Changing a minibinder against a PqqD family protein

The target is a PqqD family protein from Oscillospiraceae.

Target sequence: MKLNPDFLTHTMDGAALVVPTSDAPFHGLVQGNKTVGVILECLEHDTTEQEIVDTLCERYEGDRAEMAQDVADVIAKLRGIGAIDD

Starting binder sequence: SEEEEIELLKRILELLIELAKKNPDEVNDEFIEILEKLLKELKEMNPEIGKEFEEAIEEIKKKHGSVYEYQFKDYIFINLNVGENDSRIRPR

Modelled complex:
């Protein structure tokens, strides 16, 4: 899976943005925190949920199961707006 | 490169300004704050290009300030925060 190329991402002052282009199936704005920004960084290339969770575990201390749930929640949201290419 | 980043910021601002113009009743304070932060970033990199967007953003802010009403729905602006909010995970 990877980010749909019809969506732009940008990292700014403690936040991540997902901005649909005119070709995207969703017309709105997603704002996420820094952790969502790391997930979006992983999605710049073809990847898996497990690889994204591994990346979070490398960058953050905490419970892996909670990181896995966070990743699943973010992916589900992004799929819901058409932002994920499989 | 700095030129690529300027073009990305321009494109993002154009998309968000158009979104706000098409959905004036769905613009909220957080959306305005994002526009202002992006404009600040662009102006720091290129003041002349940043200036091109000032008037459009001021029009959006003026129109928003005169509307005290009901946000119809949250679908144009989505907050997505994980992990850091309750100290469950911490940067290494």
């Amino acid at each position: 899976m990877k980010l749909n190329p019809d969506f732009l991402t940008h990292t700014m002052d403690g936040a991540a943005l997902v901005v649909p282009t005119s070709d995207a199936p969703f017309h709105g704005l997603v704002q996420g925190n820094k952790t969502v920004g790391v997930i979006l960084e992983c999605l710049e290339h073809d990847t898996t949920e497990q690889e994204i969770v591994d990346t979070l575990c490398e960058r953050y201390e905490g419970d892996r199961a909670e990181m896995a749930q966070d990743v699943a929640d973010v992916i589900a949201k992004l799929r819901g707006i058409g932002a994920i290419d499989d | 490169s700095e030129e690529e980043e300027i073009e990305l910021l321009k494109r993002i601002l154009e998309l968000l300004i158009e979104l706000a113009k098409k959905n004036p009743d769905e613009v909220n304070d957080e959306f305005i704050e994002i526009l202002e932060k992006l404009l600040k970033e662009l102006k720091e990199m290129n003041p002349e290009i940043g200036k091109e967007f000032e008037e459009a953003i001021e029009e959006i802010k003026k129109k928003h300030g005169s509307v005290y009403e009901y946000q119809f729905k949250d679908y144009i602006f989505i907050n997505l925060n994980v992990g850091e909010n309750d100290s469950r995970i911490r940067p290494r």

All structures described here are computer models of the target with its binder, and the binding outcomes are predictions drawn from them, not measurements.

The first trial changes the binder's leucine 15 to asparagine, valine 82 to alanine and glutamate 84 to asparagine. The modelled interface deteriorates sharply. In the first helix, Leu15 rests against the target's Val19 and Thr21, whereas asparagine only grazes that surface. On the binder's strand, Val82 reaches the target's Thr35, Asp70 and Val74, but the smaller alanine retains only Thr35 and a backbone hydrogen bond to Asn33. In the following loop, Asn84 gives up the glutamate's hydrogen bonds to target Thr35 and Tyr60. Any of these losses could contribute. The starting design remains the incumbent, the best so far.

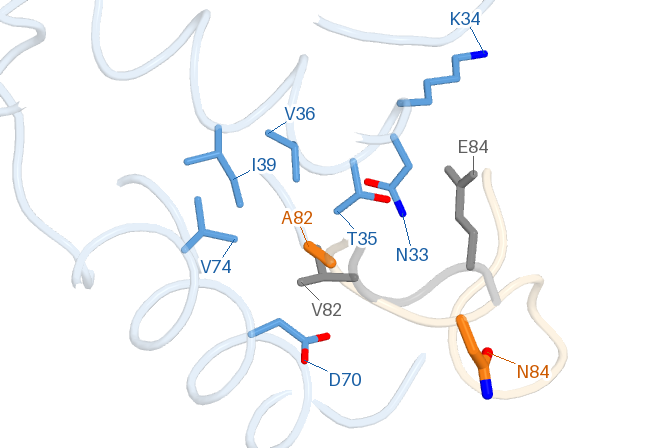
Valine 82 to alanine and glutamate 84 to asparagine near target Asn33, Thr35, Asp70 and Val74, with old side chains gray, new ones orange and target residues blue. In every panel, a dashed line is a polar contact in that particular model; the text follows the consensus of the predictions, so the two can differ.

The second trial changes leucine 15 to asparagine, glutamate 18 to arginine and isoleucine 78 to methionine. This design ranks better. Asn15 again makes only light contact, but further along the helix Arg18 reaches the target's Ser22, where glutamate had no stable partner. On the strand, Met78 keeps isoleucine's hydrophobic contacts with target Phe26 and Val30 and its backbone hydrogen bonds to Leu29 and Gln31. Arginine's reach or methionine's flexibility may help, though neither is tested alone. Since Asn15 is tolerated here, the earlier loss more likely came from positions 82 and 84. All three changes enter the incumbent.

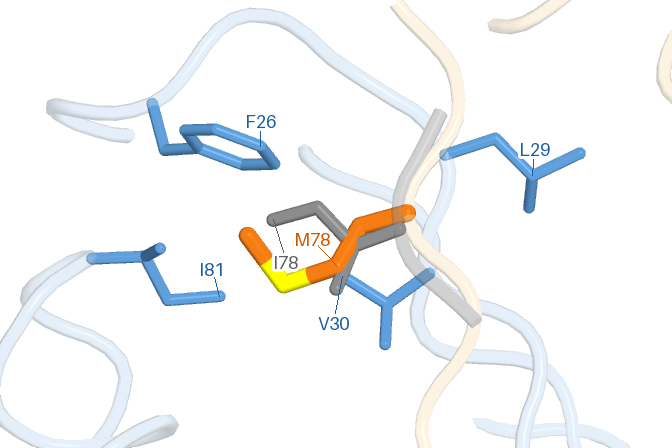
Isoleucine 78 to methionine beside target Phe26, Leu29, Val30 and Ile81.

The third trial changes asparagine 15 to threonine, lysine 37 to valine and methionine 78 to isoleucine. The result is a large predicted loss. The model cannot place the binder reliably, so there are no new contacts to compare. Threonine and valine branch close to the backbone and suit helices poorly, which might matter at position 15 and at position 37 in the second helix. Ile78 was compatible with the starting complex, making it a weaker suspect. The incumbent stays.

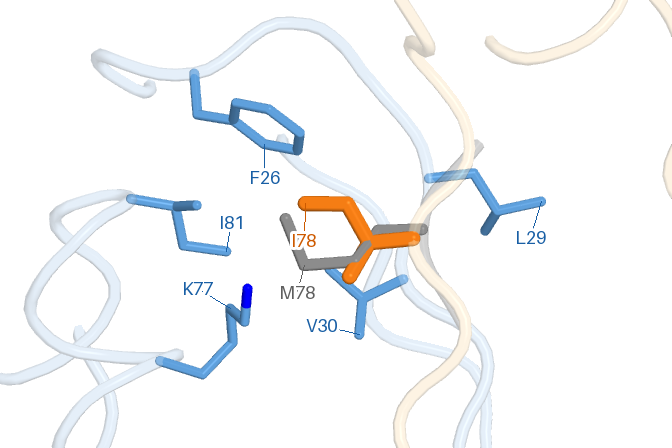
Methionine 78 to isoleucine near target Phe26, Val30, Lys77 and Ile81.

The fourth trial changes glutamate 84 to aspartate, and the ranking is essentially unchanged. In this incumbent's model, Glu84 only brushes the target's Asn33, Lys34, Thr35 and Tyr60. Aspartate keeps the negative charge on a shorter side chain and hydrogen-bonds to target Asn33. The new bond brings no evident advantage, so Glu84 stays.

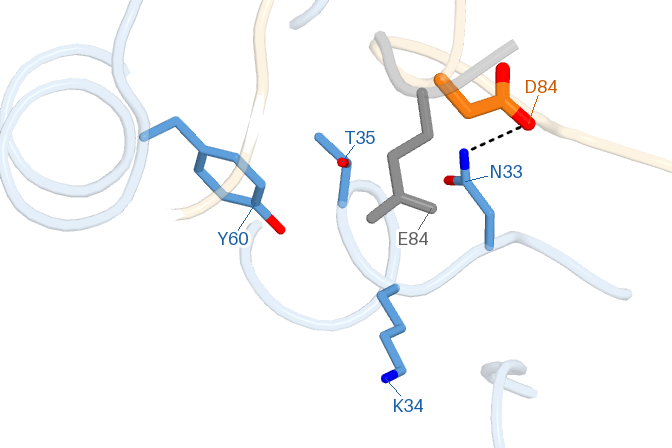
Glutamate 84 to aspartate near target Asn33, Lys34, Thr35 and Tyr60.

In the fifth trial, asparagine 23 to histidine leaves the prediction about level. Asn23 lies in the loop after the first helix without a lasting target contact, and histidine just skims the target's His27. Binder Asn15 also settles against target Thr21, but these peripheral contacts seem to add little. Asn23 is retained.

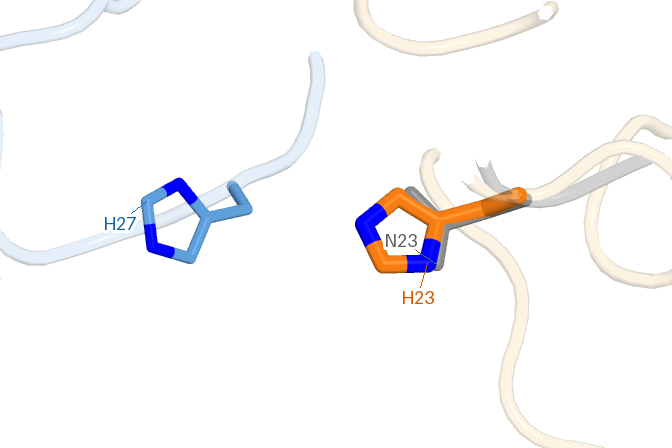
Asparagine 23 to histidine beside target His27.

The sixth trial changes arginine 90 to alanine, with no appreciable predicted effect. In the binder's tail, Arg90 meets the target's Glu61 through both a salt bridge and backbone hydrogen bonding. Alanine keeps only the backbone interaction. The salt bridge therefore looks dispensable, as charge pairs often are when water competes for them. With nothing gained, Arg90 remains.

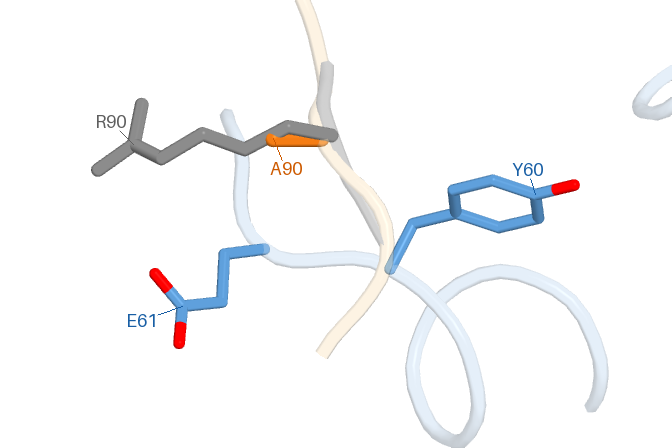
Arginine 90 to alanine beside target Tyr60 and Glu61.

The seventh trial changes lysine 37 to isoleucine, and the design ranks about the same. Both side chains lie against the target's Met12, suggesting that lysine's hydrocarbon stem already supplies what this contact needs. Isoleucine branches much as valine does, so branching at this position is a poor explanation for the third trial. The incumbent keeps Lys37.

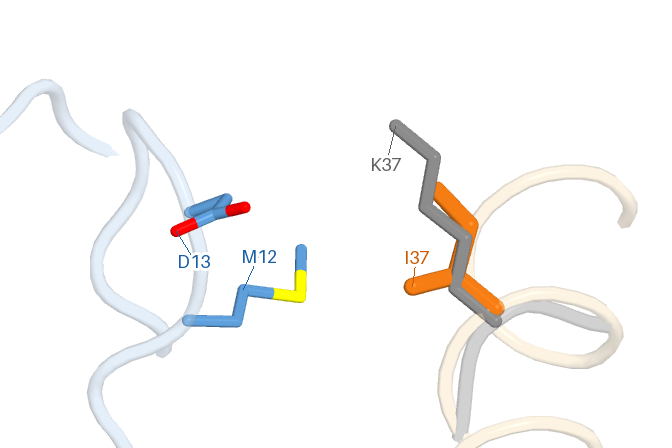
Lysine 37 to isoleucine near target Met12 and Asp13.

In the eighth trial, methionine 78 to proline ranks far worse. No dependable arrangement of the complex emerges. Met78 pairs its backbone with the target's Leu29 and Gln31 while its side chain covers Phe26 and Val30. Proline has no amide hydrogen to donate and constrains the backbone, so it probably disrupts this pairing of strands. Met78 stays.

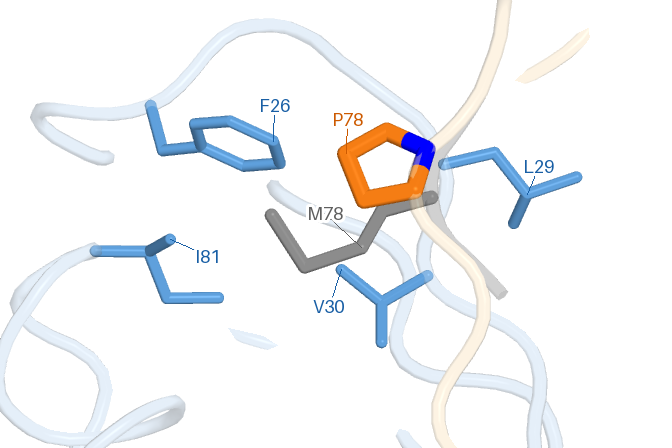
Methionine 78 to proline near target Phe26, Leu29, Val30 and Ile81.

The ninth trial changes leucine 38 to methionine, glutamate 84 to glutamine and arginine 90 to glutamine. The modelled interface deteriorates. In the second helix, Leu38 touches the target's Met12 and Leu17, while methionine trades Leu17 for His10. Gln84 makes no lasting contact, and Gln90 keeps only its backbone bonding to target Glu61. Elsewhere, binder Ile12 loses target Val19 and binder Leu80 loses target Val74, although a few other contacts form. Because alanine was tolerated at 90, altered packing at 38 or the lost charge at 84 seems the likelier cause. None of the changes is kept.

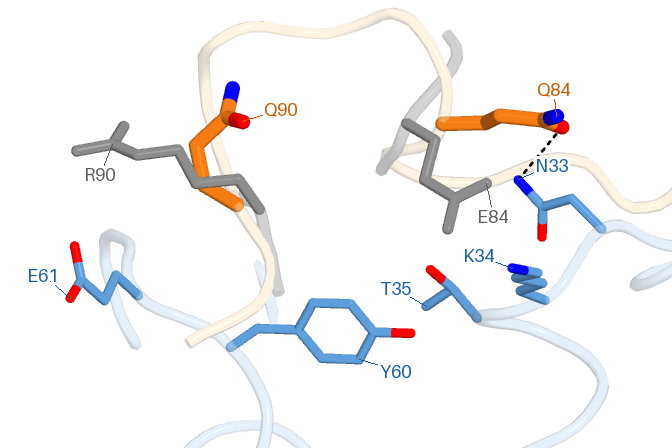
Arginine 90 to glutamine and glutamate 84 to glutamine near target Asn33, Thr35, Tyr60 and Glu61.

The tenth trial changes isoleucine 34 to alanine and yields a predicted gain. From the second helix, Ile34 presses against the target's Leu17, Leu29 and Gln31, whereas alanine only lightly meets Met12, Leu29 and Gln31. The contacts alone do not explain why less packing helps. Alanine favors helices, and its small size may relieve crowding. Ala34 joins the incumbent, in whose model Glu84 again hydrogen-bonds to target Thr35 and Tyr60.

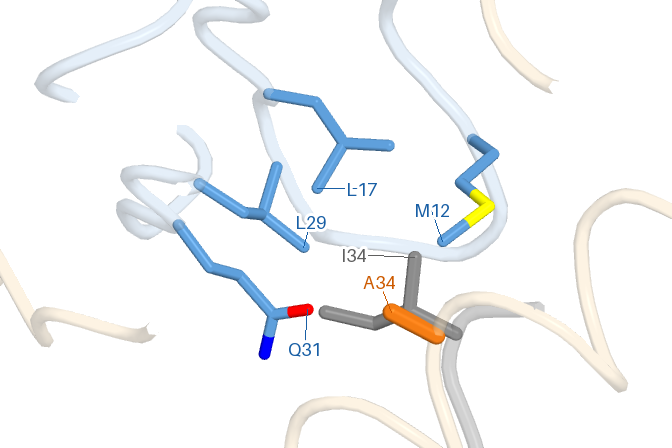
Isoleucine 34 to alanine near target Met12, Leu17, Leu29 and Gln31.

The eleventh trial changes glutamate 26 to asparagine, and the design ranks worse. Neither residue makes a stable target contact from this loop between the first two helices. The only new interaction is a hydrogen bond from binder Arg18 to the backbone of target Pro20, which does not account for a loss. An effect on the binder's own shape or charge is possible. Glu26 is kept.

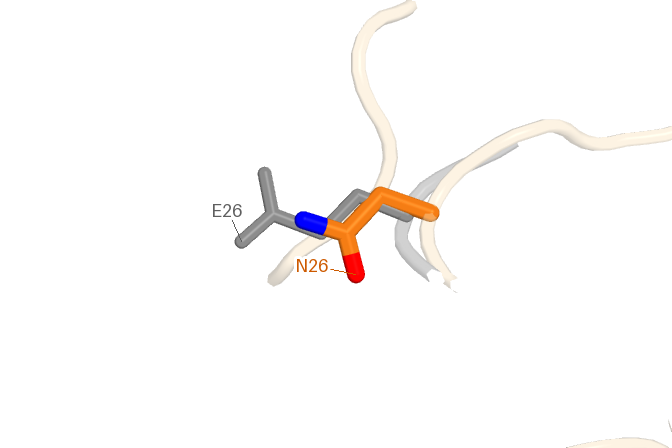
Glutamate 26 to asparagine, with no target residue close enough to be drawn.

In the twelfth trial, phenylalanine 77 to proline brings a large predicted loss. The strand residue Phe77 lies across the target's Leu29 and Gln31, but proline merely grazes Phe26. Its neighbors shift too: binder Ile76 loses its backbone bonding to target Leu29, and binder Met78 leaves target Phe26 and Val30 for Gly28. Removing the aromatic ring and distorting the strand probably both contribute. The incumbent stands.

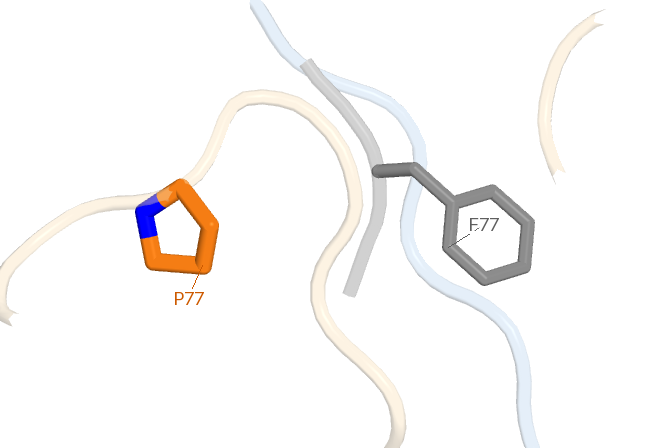
Phenylalanine 77 to proline, with the old binder overlaid on the new model and no target residue close enough to be drawn.

The thirteenth trial changes isoleucine 76 to leucine, leucine 80 to isoleucine and valine 82 to threonine. It ranks worse. Just before the strand, Leu76 preserves the backbone bonding to target Leu29. On the strand, Ile80 still meets the target's Val30, Val36 and Lys77 but loses Val74. Thr82 also loses target Val74, while adding hydrogen bonds to Asn33 and Thr35. The new polar contacts apparently do not compensate for leaving that hydrophobic residue uncovered, though the changes cannot be judged separately. All three are dropped.

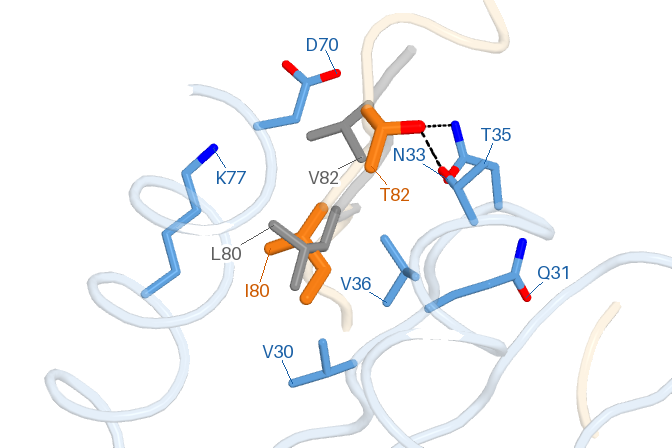
Leucine 80 to isoleucine and valine 82 to threonine near target Val30, Asn33, Thr35, Val36, Asp70 and Lys77.

The fourteenth trial changes glutamate 84 to aspartate, arginine 88 to glycine and arginine 92 to lysine. The predicted outcome hardly moves. Asp84 hydrogen-bonds to the target's Asn33 in place of Thr35 and Tyr60. In the tail, Gly88 gives up arginine's salt bridge to target Asp70. The terminal Lys92 still lies along target Arg59, Tyr60 and Glu61 and bonds to the backbones of Cys57 and Arg59, though no longer to those of Glu58 and Tyr60. As with position 90, the tail seems forgiving of side-chain changes. The incumbent is unchanged.

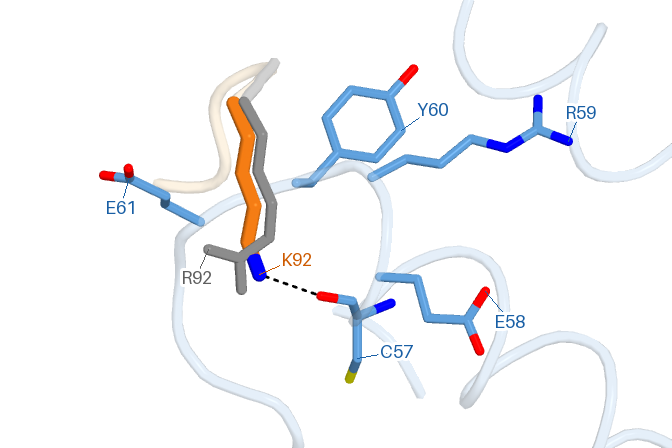
Arginine 92 to lysine beside target Cys57, Glu58, Arg59, Tyr60 and Glu61.

The fifteenth trial changes leucine 8 to glutamine, leucine 80 to isoleucine and glutamate 84 to lysine, for a predicted loss. In the first helix, the binder's Leu8 has a hydrophobic contact with the target's own Leu8, which glutamine exchanges for a hydrogen bond to the backbone of target Thr9. Ile80 again misses target Val74. Lys84 loses the glutamate's contacts, perhaps because a positive charge is unwelcome beside target Lys34. Each is a plausible cost, and none of the changes is carried forward.

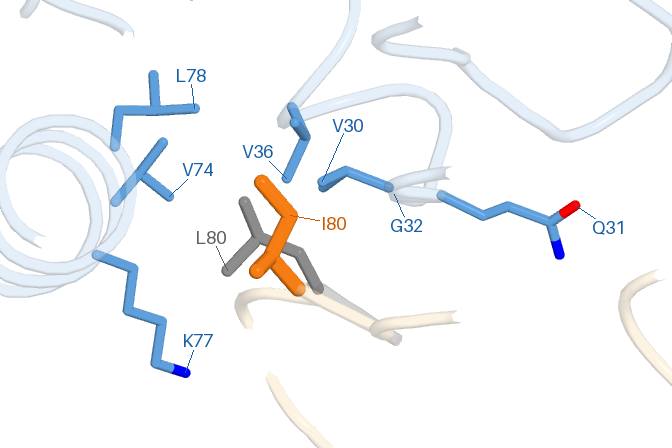
Leucine 80 to isoleucine among target Val30, Val36, Val74, Lys77 and Leu78.

The sixteenth trial changes asparagine 15 to tryptophan, arginine 18 to threonine and glutamate 84 to asparagine. The modelled interface deteriorates markedly. Tryptophan makes fuller contact than asparagine, against the target's Val19, Pro20 and Gly28. However, binder Arg11 and Ile12 lose target Leu8, and binder Leu16 loses target Val19, suggesting that the bulky ring displaces the helix. Thr18 no longer reaches target Ser22, and Asn84 touches target Asn33 without the glutamate's hydrogen bonds. The blame cannot be divided, and the incumbent holds.

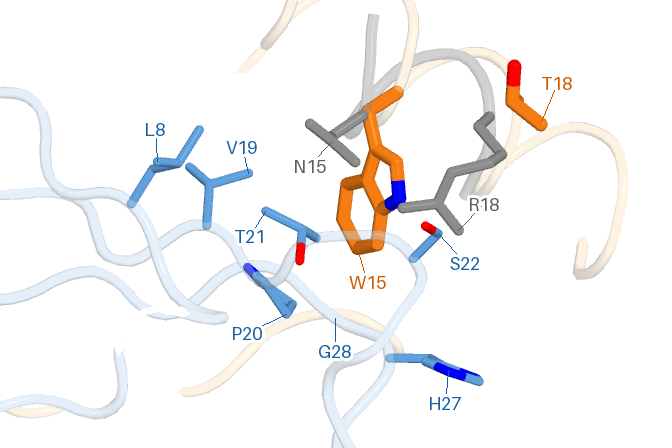
Asparagine 15 to tryptophan and arginine 18 to threonine near target Val19, Pro20, Ser22 and Gly28.

The seventeenth trial changes leucine 16 to phenylalanine, phenylalanine 77 to methionine and asparagine 81 to threonine. The design ranks far worse. Its position on the target is too uncertain for new contacts to be read. In the incumbent, Leu16 in the first helix meets the target's Val19 and Leu29, Phe77 also covers Leu29, and Asn81 on the strand hydrogen-bonds to the backbone of target Asn33. Reshaping two side chains around the same target leucine may spoil the fit, but that is conjecture. The changes are discarded.

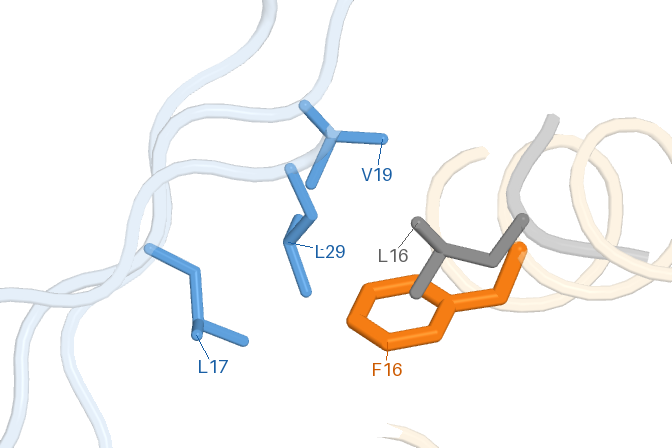
Leucine 16 to phenylalanine near target Leu17, Val19 and Leu29.

In the eighteenth trial, valine 82 to leucine produces a large predicted loss. Leucine keeps the backbone bond to the target's Asn33 and the contacts with Asp70 and Val74, but trades Thr35 for Val36. Nearby, binder Leu80 loses target Val74 and picks up Leu78. The longer side chain seems to crowd its neighbor out of place. Together with the alanine and threonine designs, this suggests a site closely matched to valine's size and nonpolar character. Val82 stays.

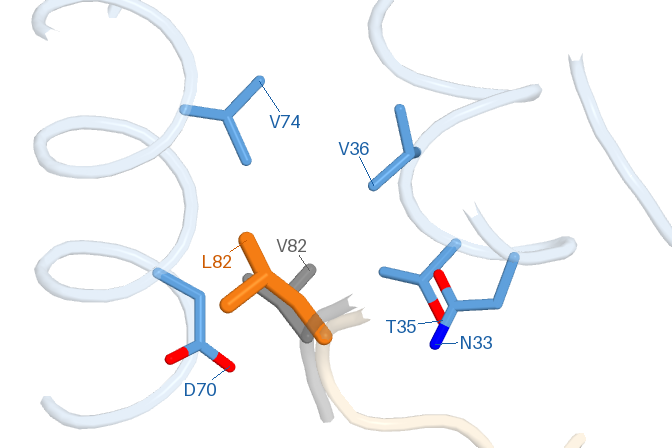
Valine 82 to leucine near target Asn33, Thr35, Val36, Asp70 and Val74.

The best design overall comes from the tenth trial. It carries leucine 15 to asparagine, glutamate 18 to arginine, isoleucine 34 to alanine and isoleucine 78 to methionine. It ranks better than the starting design, and its interface is predicted with confidence.

Final binder sequence: SEEEEIELLKRILENLIRLAKKNPDEVNDEFIEALEKLLKELKEMNPEIGKEFEEAIEEIKKKHGSVYEYQFKDYIFMNLNVGENDSRIRPR

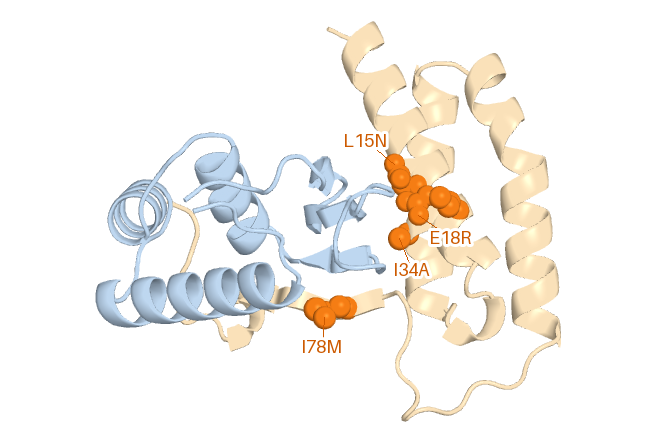
The whole final complex, with the target pale blue, the binder pale orange and the side chains that differ from the start shown as orange spheres.

For this target, the predictions favor a binder whose segment from 76 to 82 pairs its backbone with the target's Leu29, Gln31 and Asn33, with no proline at 77 or 78. The preferred side chains there are hydrophobic and closely fitted: Phe77 over target Leu29, Met78 against target Phe26 and Val30, and Leu80 and Val82 together covering target Val74. Every design in which Leu80 or its replacement loses that valine ranks worse. At binder position 84, glutamate and aspartate both serve, while asparagine, glutamine and lysine appear only in poorer designs, always alongside other changes.

On the helices, the models favor keeping the binder's nonpolar Leu8, Ile12, Leu16 and Leu38 against the target patch formed by Leu8, Met12, Leu17, Val19 and Leu29. They prefer a small alanine at binder position 34 and, less certainly, a modest side chain at 15 with a long arginine at 18. Binder Glu26 is worth keeping despite its lack of contacts. Positions 23 and 37 tolerate some change, and the tail's salt bridges from 88 and 90 appear optional. Above all, the predictions argue against adding bulk or hydrogen bonds at the expense of the existing hydrophobic fit.